User: The target is a bacterial endonuclease.

Target sequence: MQNQSYMYFVANAYNTVLYVGVTNNLIRRIYEHKNKLIKGFTQKYNVDRLVYYEIFDTIVLAIEREKQIKGWSRNKKNDLVNSFNSNWNDLYQSIL

Starting minibinder: EEVKIEAEFDENGRLIINIKLPKKVTVTVGKFMFFLYGNSRSTIGAPPMKKLSKKERKKKGKKLEKKLKKEAKKELKKQ

Modelled complex:
């Protein structure tokens, strides 16, 4: 098991809601989103499709990236997704 | 003072960036903003729908690597 840190975006089915998160276990975290094991915003609005992620050596780097990105407009967040995942595919199967 | 950036596309088309910088910088290449920071490795996820040859991946990686180095050095001079 690798000790890596992740900043990630999850979206609802229509790509109209976007949530930014950080975790040390991306596969488990997305599984939890998909199975509604995390109470709150993403569970309430069915936000469970992994559309973008970045991997970092430390949690500090991932948190700093998350803070930077949470201050961005939605258009700027969309630019990241569109640059690397232009079809907004759910990337979950590709990380298993 | 040392600036070392390596960029490569892996066999699945994902962009992997290995970084050694004296301080953090934000670098813009095209429409996206790279956050380059200290001694780090970053991987950007992408759907692995198309395989590029090893030669093609190296060529794309080297082009991006040159752009990242140029922009990172420019940003470091501003600080």
């Amino acid at each position: 098991m690798q000790n890596q840190s992740y900043m990630y975006f999850v979206a609802n089915a229509y790509n109209t809601v976007l949530y930014v998160g950080v975790t040390n276990n991306l596969i488990r975290r997305i599984y939890e989103h998909k199975n509604k094991l995390i109470k709150g915003f993403t569970q309430k609005y069915n936000v469970d499709r992994l559309v973008y992620y970045e991997i970092f050596d430390t949690i500090v780097l991932a948190i700093e990236r998350e803070k930077q990105i949470k201050g961005w407009s939605r258009n700027k967040k969309n630019d990241l997704v569109n640059s690397f995942n232009s079809n907004w595919n759910d990337l979950y199967q590709s990380i298993l | 003072e040392e600036v070392k950036i390596e960029a490569e596309f892996d066999e699945n088309g994902r962009l992997i960036i290995n970084i050694k910088l004296p301080k953090k910088v934000t670098v813009t290449v095209g429409k996206f903003m790279f956050f380059l920071y200290g001694n780090s490795r970053s991987t950007i996820g992408a759907p692995p729908m198309k395989k590029l040859s090893k030669k093609e991946r190296k060529k794309k990686g080297k082009k991006l690597e040159k752009k990242l180095k140029k922009e990172a050095k420019k940003e470091l001079k501003k600080q």

Advisor: Every structure here is computed, and every binding outcome is inferred from those structures rather than measured.

User: Quick sanity check on binder mutation Met33Asn: gain, loss, or wash?

Advisor: A predicted loss, so the start remains the reference, the best design so far. A small amide replaces a hydrophobic side chain in strand 4, but neither design docks reliably, so contacts cannot explain it.

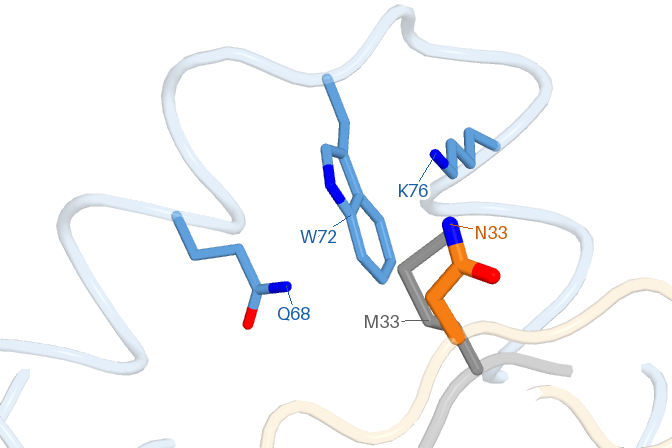
Met33Asn, with the old side chain gray, the new one orange, and target Gln68, Trp72 and Lys76 blue. Here and below, any dashes link polar atoms that lie close in one sampled model; some don't hold up in repeat predictions, and the text doesn't count them.

User: Is the Gly45Ile variant going to bind worse?

Advisor: Yes, it is predicted to. Strand 5 gains a branched side chain where it had none, but with both placements uncertain, the cause is unclear.

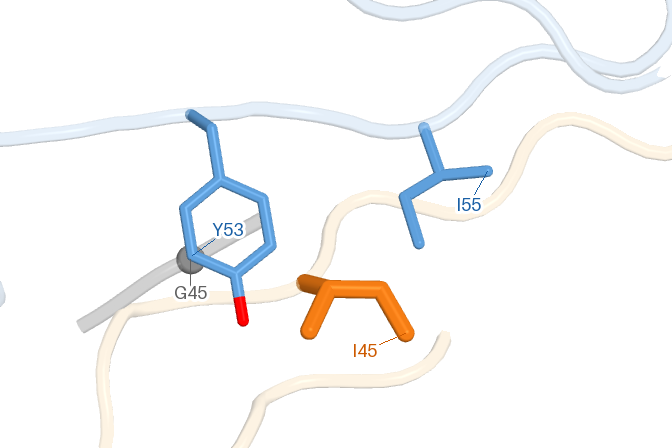
Gly45Ile with target Tyr53 and Ile55, the old binder overlaid on the new pose.

User: Which way does Thr43Ile shift affinity?

Advisor: Downward, in the prediction. This strand 5 position keeps its branching and loses its hydroxyl, and there is still no dependable interface to interpret.

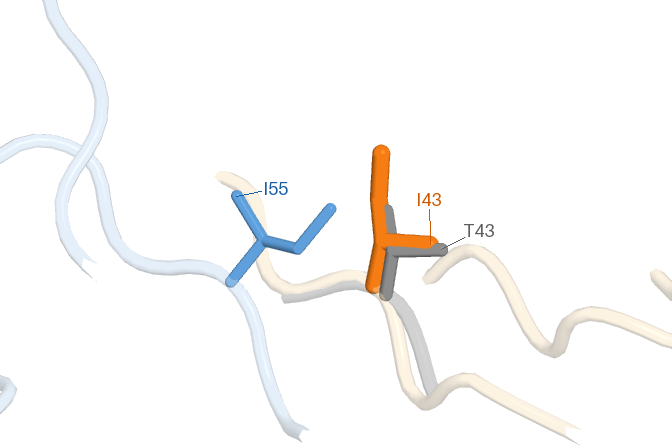
Thr43Ile with target Ile55.

User: Is Phe35Ser deleterious to binding?

Advisor: Yes, it is modelled as deleterious. Strand 4 gives up an aromatic ring, though neither model is certain enough to show what that costs in contacts.

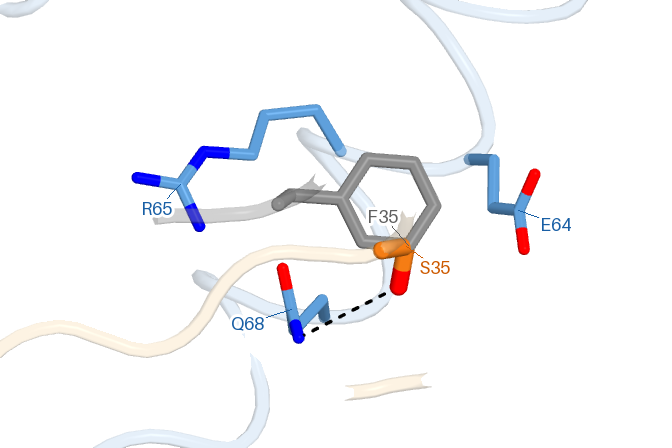
Phe35Ser with target Glu64, Arg65 and Gln68.

User: If we make Thr43Tyr, do we lose affinity?

Advisor: Yes, predicted affinity falls. Like isoleucine, the larger tyrosine leaves the binder's placement unresolved. The start is still the reference.

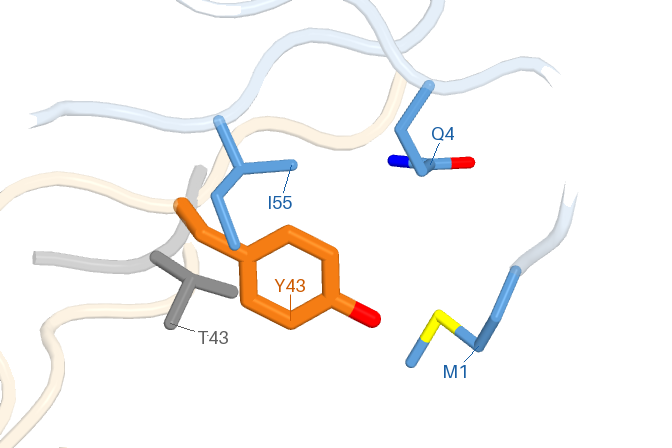
Thr43Tyr with target Met1, Gln4 and Ile55.

User: Pro48Glu: gain, loss, or wash?

Advisor: A predicted gain, and it becomes the reference. The binder now docks convincingly. Its Glu48, in helix 1, lies against target Phe84, Asn85 and Ser86, hydrogen-bonding to the Ser86 side chain and the backbones of Ser86 and Asn87. Its main chain also bonds to that of target Phe84. Proline has neither a carboxylate nor a backbone NH, so glutamate plausibly suits this polar loop better.

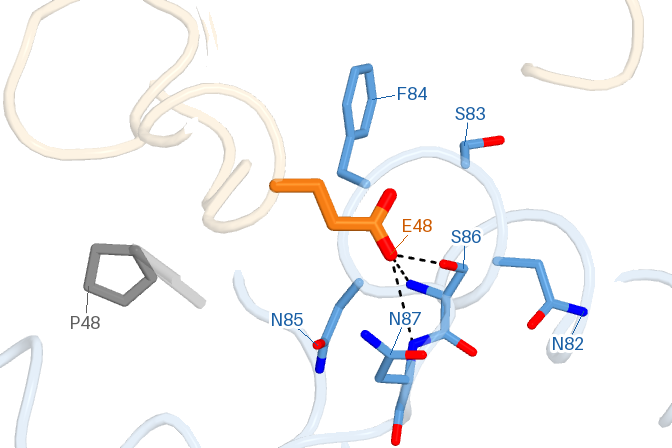
Pro48Glu with target Phe84, Asn85, Ser86 and Asn87, the old binder overlaid on the new pose.

User: Is the Met33Pro variant going to bind worse?

Advisor: No, about equally in the prediction, and the reference keeps methionine. Both residues touch target Trp72 and make a backbone hydrogen bond to target Arg65. Proline also reaches target Leu80, and binder Ser42 settles against target Phe56, without evident benefit.

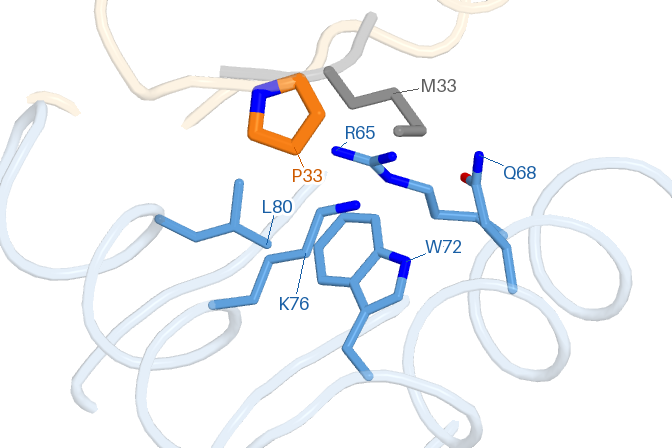
Met33Pro with target Arg65, Trp72 and Leu80.

User: Predict the direction in which Tyr37Pro shifts affinity.

Advisor: Sharply upward, as computed, making this the new reference. Tyrosine in this binder loop touches target Leu61, while proline rests on both Leu61 and Phe56. Binder Phe35 also gains target Leu61, and binder Met49 gains target Phe84, though binder Glu48 loses its bond to target Asn87. The compact, rigid ring may shape the loop to fit this hydrophobic patch.

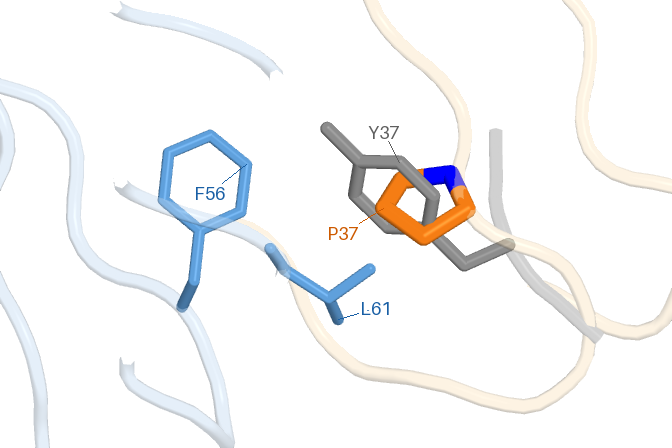
Tyr37Pro with target Phe56 and Leu61.

User: Is Glu48Phe deleterious?

Advisor: Yes, severely so in the prediction. Glutamate holds target Phe84, Asn85 and Ser86, whereas the phenylalanine variant cannot be placed reliably. A likely reason is that the ring cannot replace the carboxylate's hydrogen bonds.

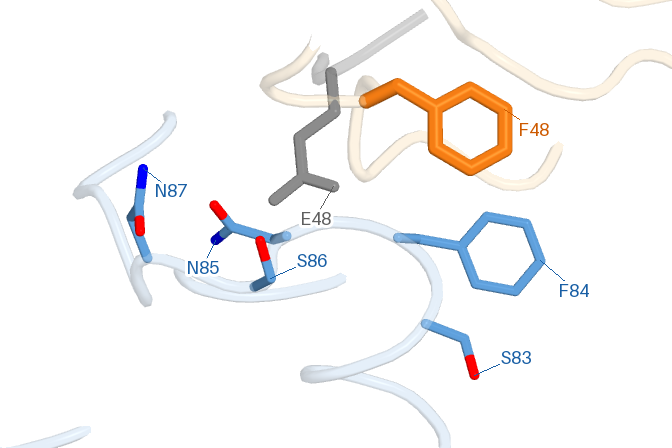
Glu48Phe with target Phe84, Asn85 and Ser86.

User: If we make Phe32Met, do we lose affinity?

Advisor: No, predicted affinity is kept, and the reference stays. In strand 4, methionine retains the ring's contacts with target Leu80, Ser83 and Phe84 but misses Tyr52. Target Phe84 gains contact with binder Phe34 and loses its main-chain bond to binder Glu48. Either hydrophobic side chain seems adequate here.

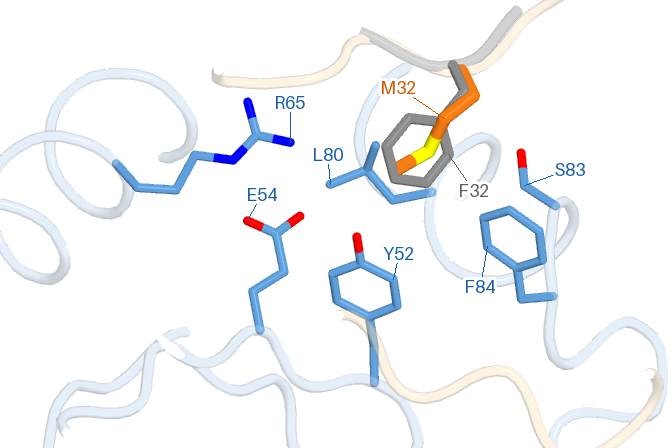
Phe32Met with target Tyr52, Leu80, Ser83 and Phe84.

User: Quick check on Ile44His: gain, loss, or wash?

Advisor: A large predicted loss. Isoleucine in strand 5 nestles against target Tyr52, Glu54 and Phe84. Histidine hydrogen-bonds to Tyr52 and Glu54 but gives up the packing against both aromatic rings. The new bonds apparently cannot repay the lost hydrophobic fit.

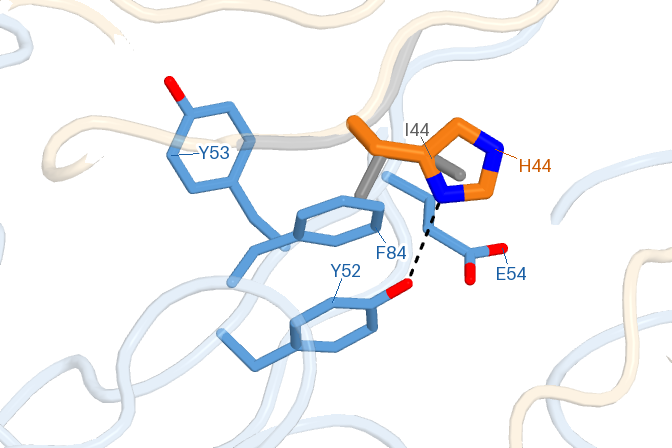
Ile44His with target Tyr52, Glu54 and Phe84.

User: Is the Lys31His variant going to bind worse?

Advisor: Yes, far worse, as modelled. Lysine in this binder loop lies against target Asp79, while histidine leaves it and only grazes target Leu80. Losing that contact may matter, although it hardly explains so large a drop.

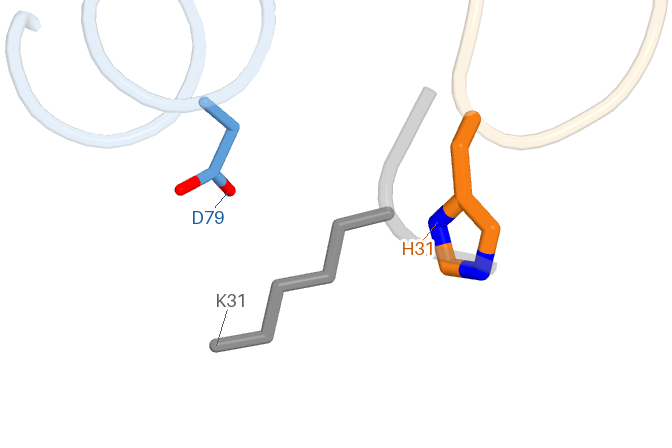
Lys31His with target Asp79.

User: Which way does Arg41Lys move affinity?

Advisor: Neither way; expected affinity is unchanged, and arginine stays. Both strand 5 residues hydrogen-bond to target Asp57 through their backbone, which presumably makes the side-chain swap easy to tolerate.

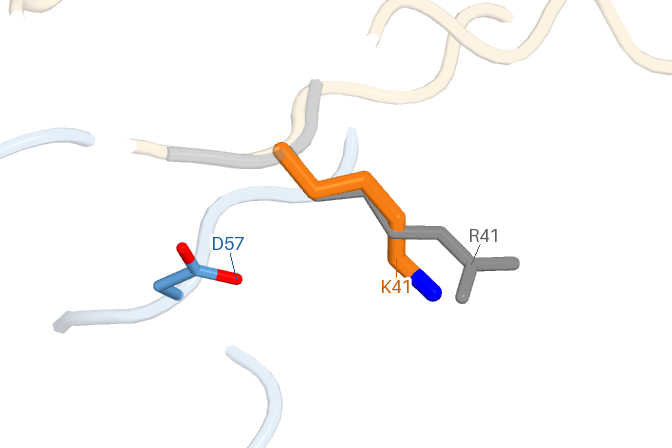
Arg41Lys with target Asp57.

User: Is Ser42Val deleterious to binding?

Advisor: No, it is predicted to be advantageous, so this round updates the reference. Serine in strand 5 merely brushes target Ile55 and Phe56, whereas valine sits against the Phe56 ring. Its nonpolar surface and its preference for strands may both help.

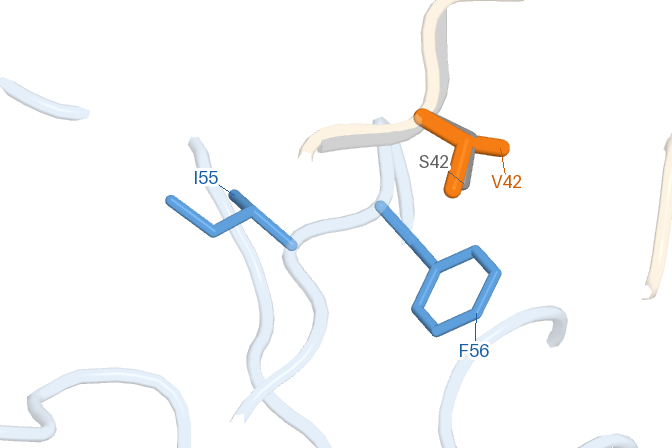
Ser42Val with target Ile55 and Phe56.

User: If we make Glu48Met, do we lose affinity?

Advisor: Yes, computed affinity falls steeply. Glutamate's hydrogen bonds to target Phe84 and Ser86 vanish, and methionine finds no lasting contact. Binder Phe9, Pro47 and Met49 also lose target Phe84, suggesting that glutamate anchors the surrounding hydrophobic packing.

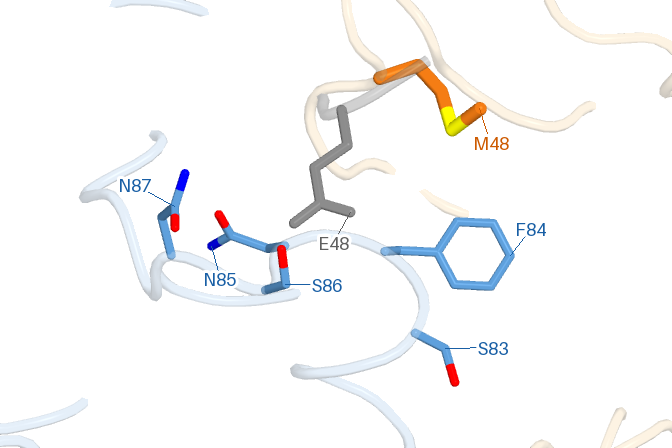
Glu48Met with target Phe84, Asn85 and Ser86.

User: Phe35Glu: gain, loss, or wash?

Advisor: A heavy predicted loss. The strand 4 ring lies across target Phe56, Leu61, Glu64 and Arg65. Glutamate forfeits that packing and brings a negative charge near target Glu64, which also loses its salt bridge with binder Lys24. Lost burial and repulsion probably both contribute.

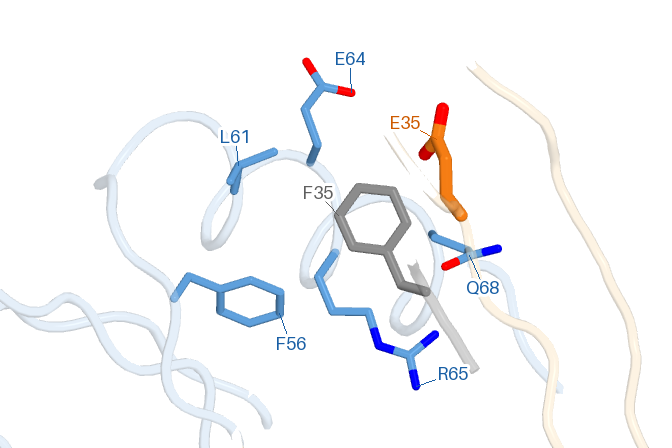
Phe35Glu with target Phe56, Leu61, Glu64 and Arg65.

User: Is the Lys31Asn variant going to bind worse?

Advisor: No, it is expected to bind about equally, and lysine stays. Asparagine keeps the contact with target Asp79 that histidine loses, so touching that residue seems to matter more than carrying a positive charge.

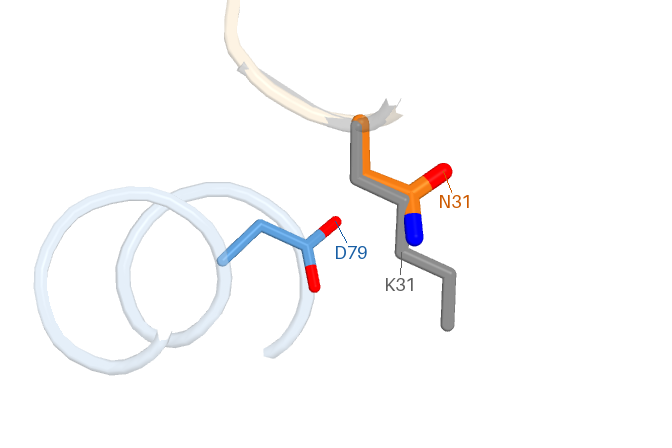
Lys31Asn with target Asp79.

User: Predict the direction in which Pro37Met shifts affinity.

Advisor: Downward; predicted affinity drops greatly, so proline stays. Methionine still touches target Phe56 and Leu61 and adds Glu64, but binder Phe35 loses the first two, and binder Lys24 no longer packs against the third. With tyrosine also faring poorly, proline's value may lie in shaping the loop and leaving room for Phe35.

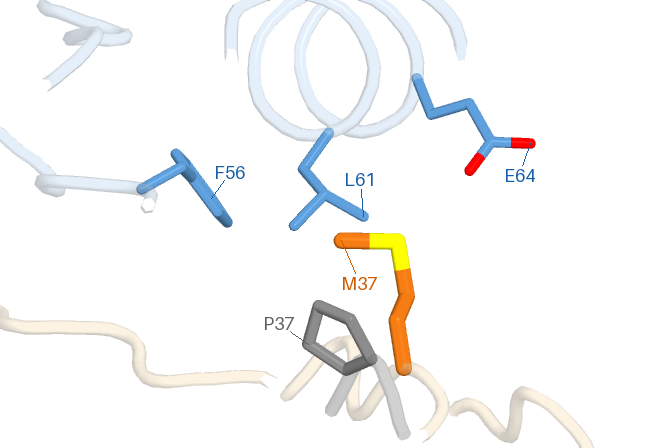
Pro37Met with target Phe56, Leu61 and Glu64.

User: Which design comes out best?

Advisor: The one carrying Pro48Glu, Tyr37Pro and Ser42Val. It is predicted to bind far better than the start, with a confidently modelled interface.

Its sequence: EEVKIEAEFDENGRLIINIKLPKKVTVTVGKFMFFLPGNSRVTIGAPEMKKLSKKERKKKGKKLEKKLKKEAKKELKKQ

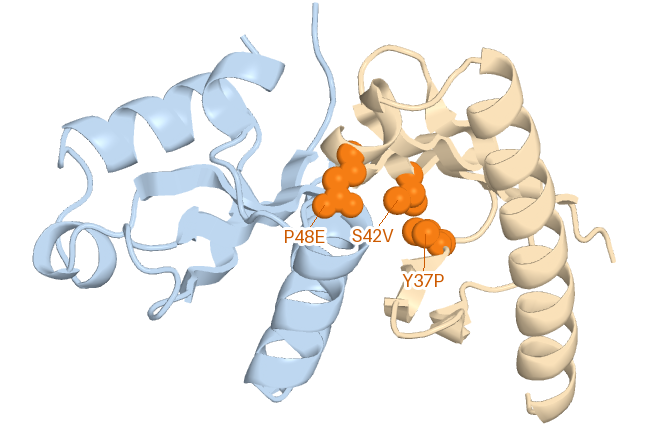
The whole complex, with the target pale blue, the binder pale orange and the side chains that differ from the start as orange spheres.

User: What does this target want from a binder?

Advisor: The predictions favor covering two hydrophobic patches. Around target Phe84, binder Ile44 and Phe32 provide nonpolar packing, supported by binder Phe9, Leu15, Ala46, Pro47 and Met49; methionine also serves at 32. Around target Phe56 and Leu61, the favored binder residues are phenylalanine at 35, compact proline at 37 and valine at 42.

Polar contacts appear to hold that packing in place, above all binder Glu48 at target Ser86. Binder Thr43 and Gly45 pair their backbones with target Ile55 and Tyr53, and binder Lys24 forms a salt bridge with target Glu64. The binder tolerates asparagine at 31, proline at 33 and lysine at 41.

The predictions disfavor proline or large hydrophobic residues at binder position 48, negative charge at 35, bulky residues at 37, and histidine at 31 or 44. On weaker evidence, from uncertain poses, they also disfavor larger side chains at 43 or 45, asparagine at 33 and serine at 35.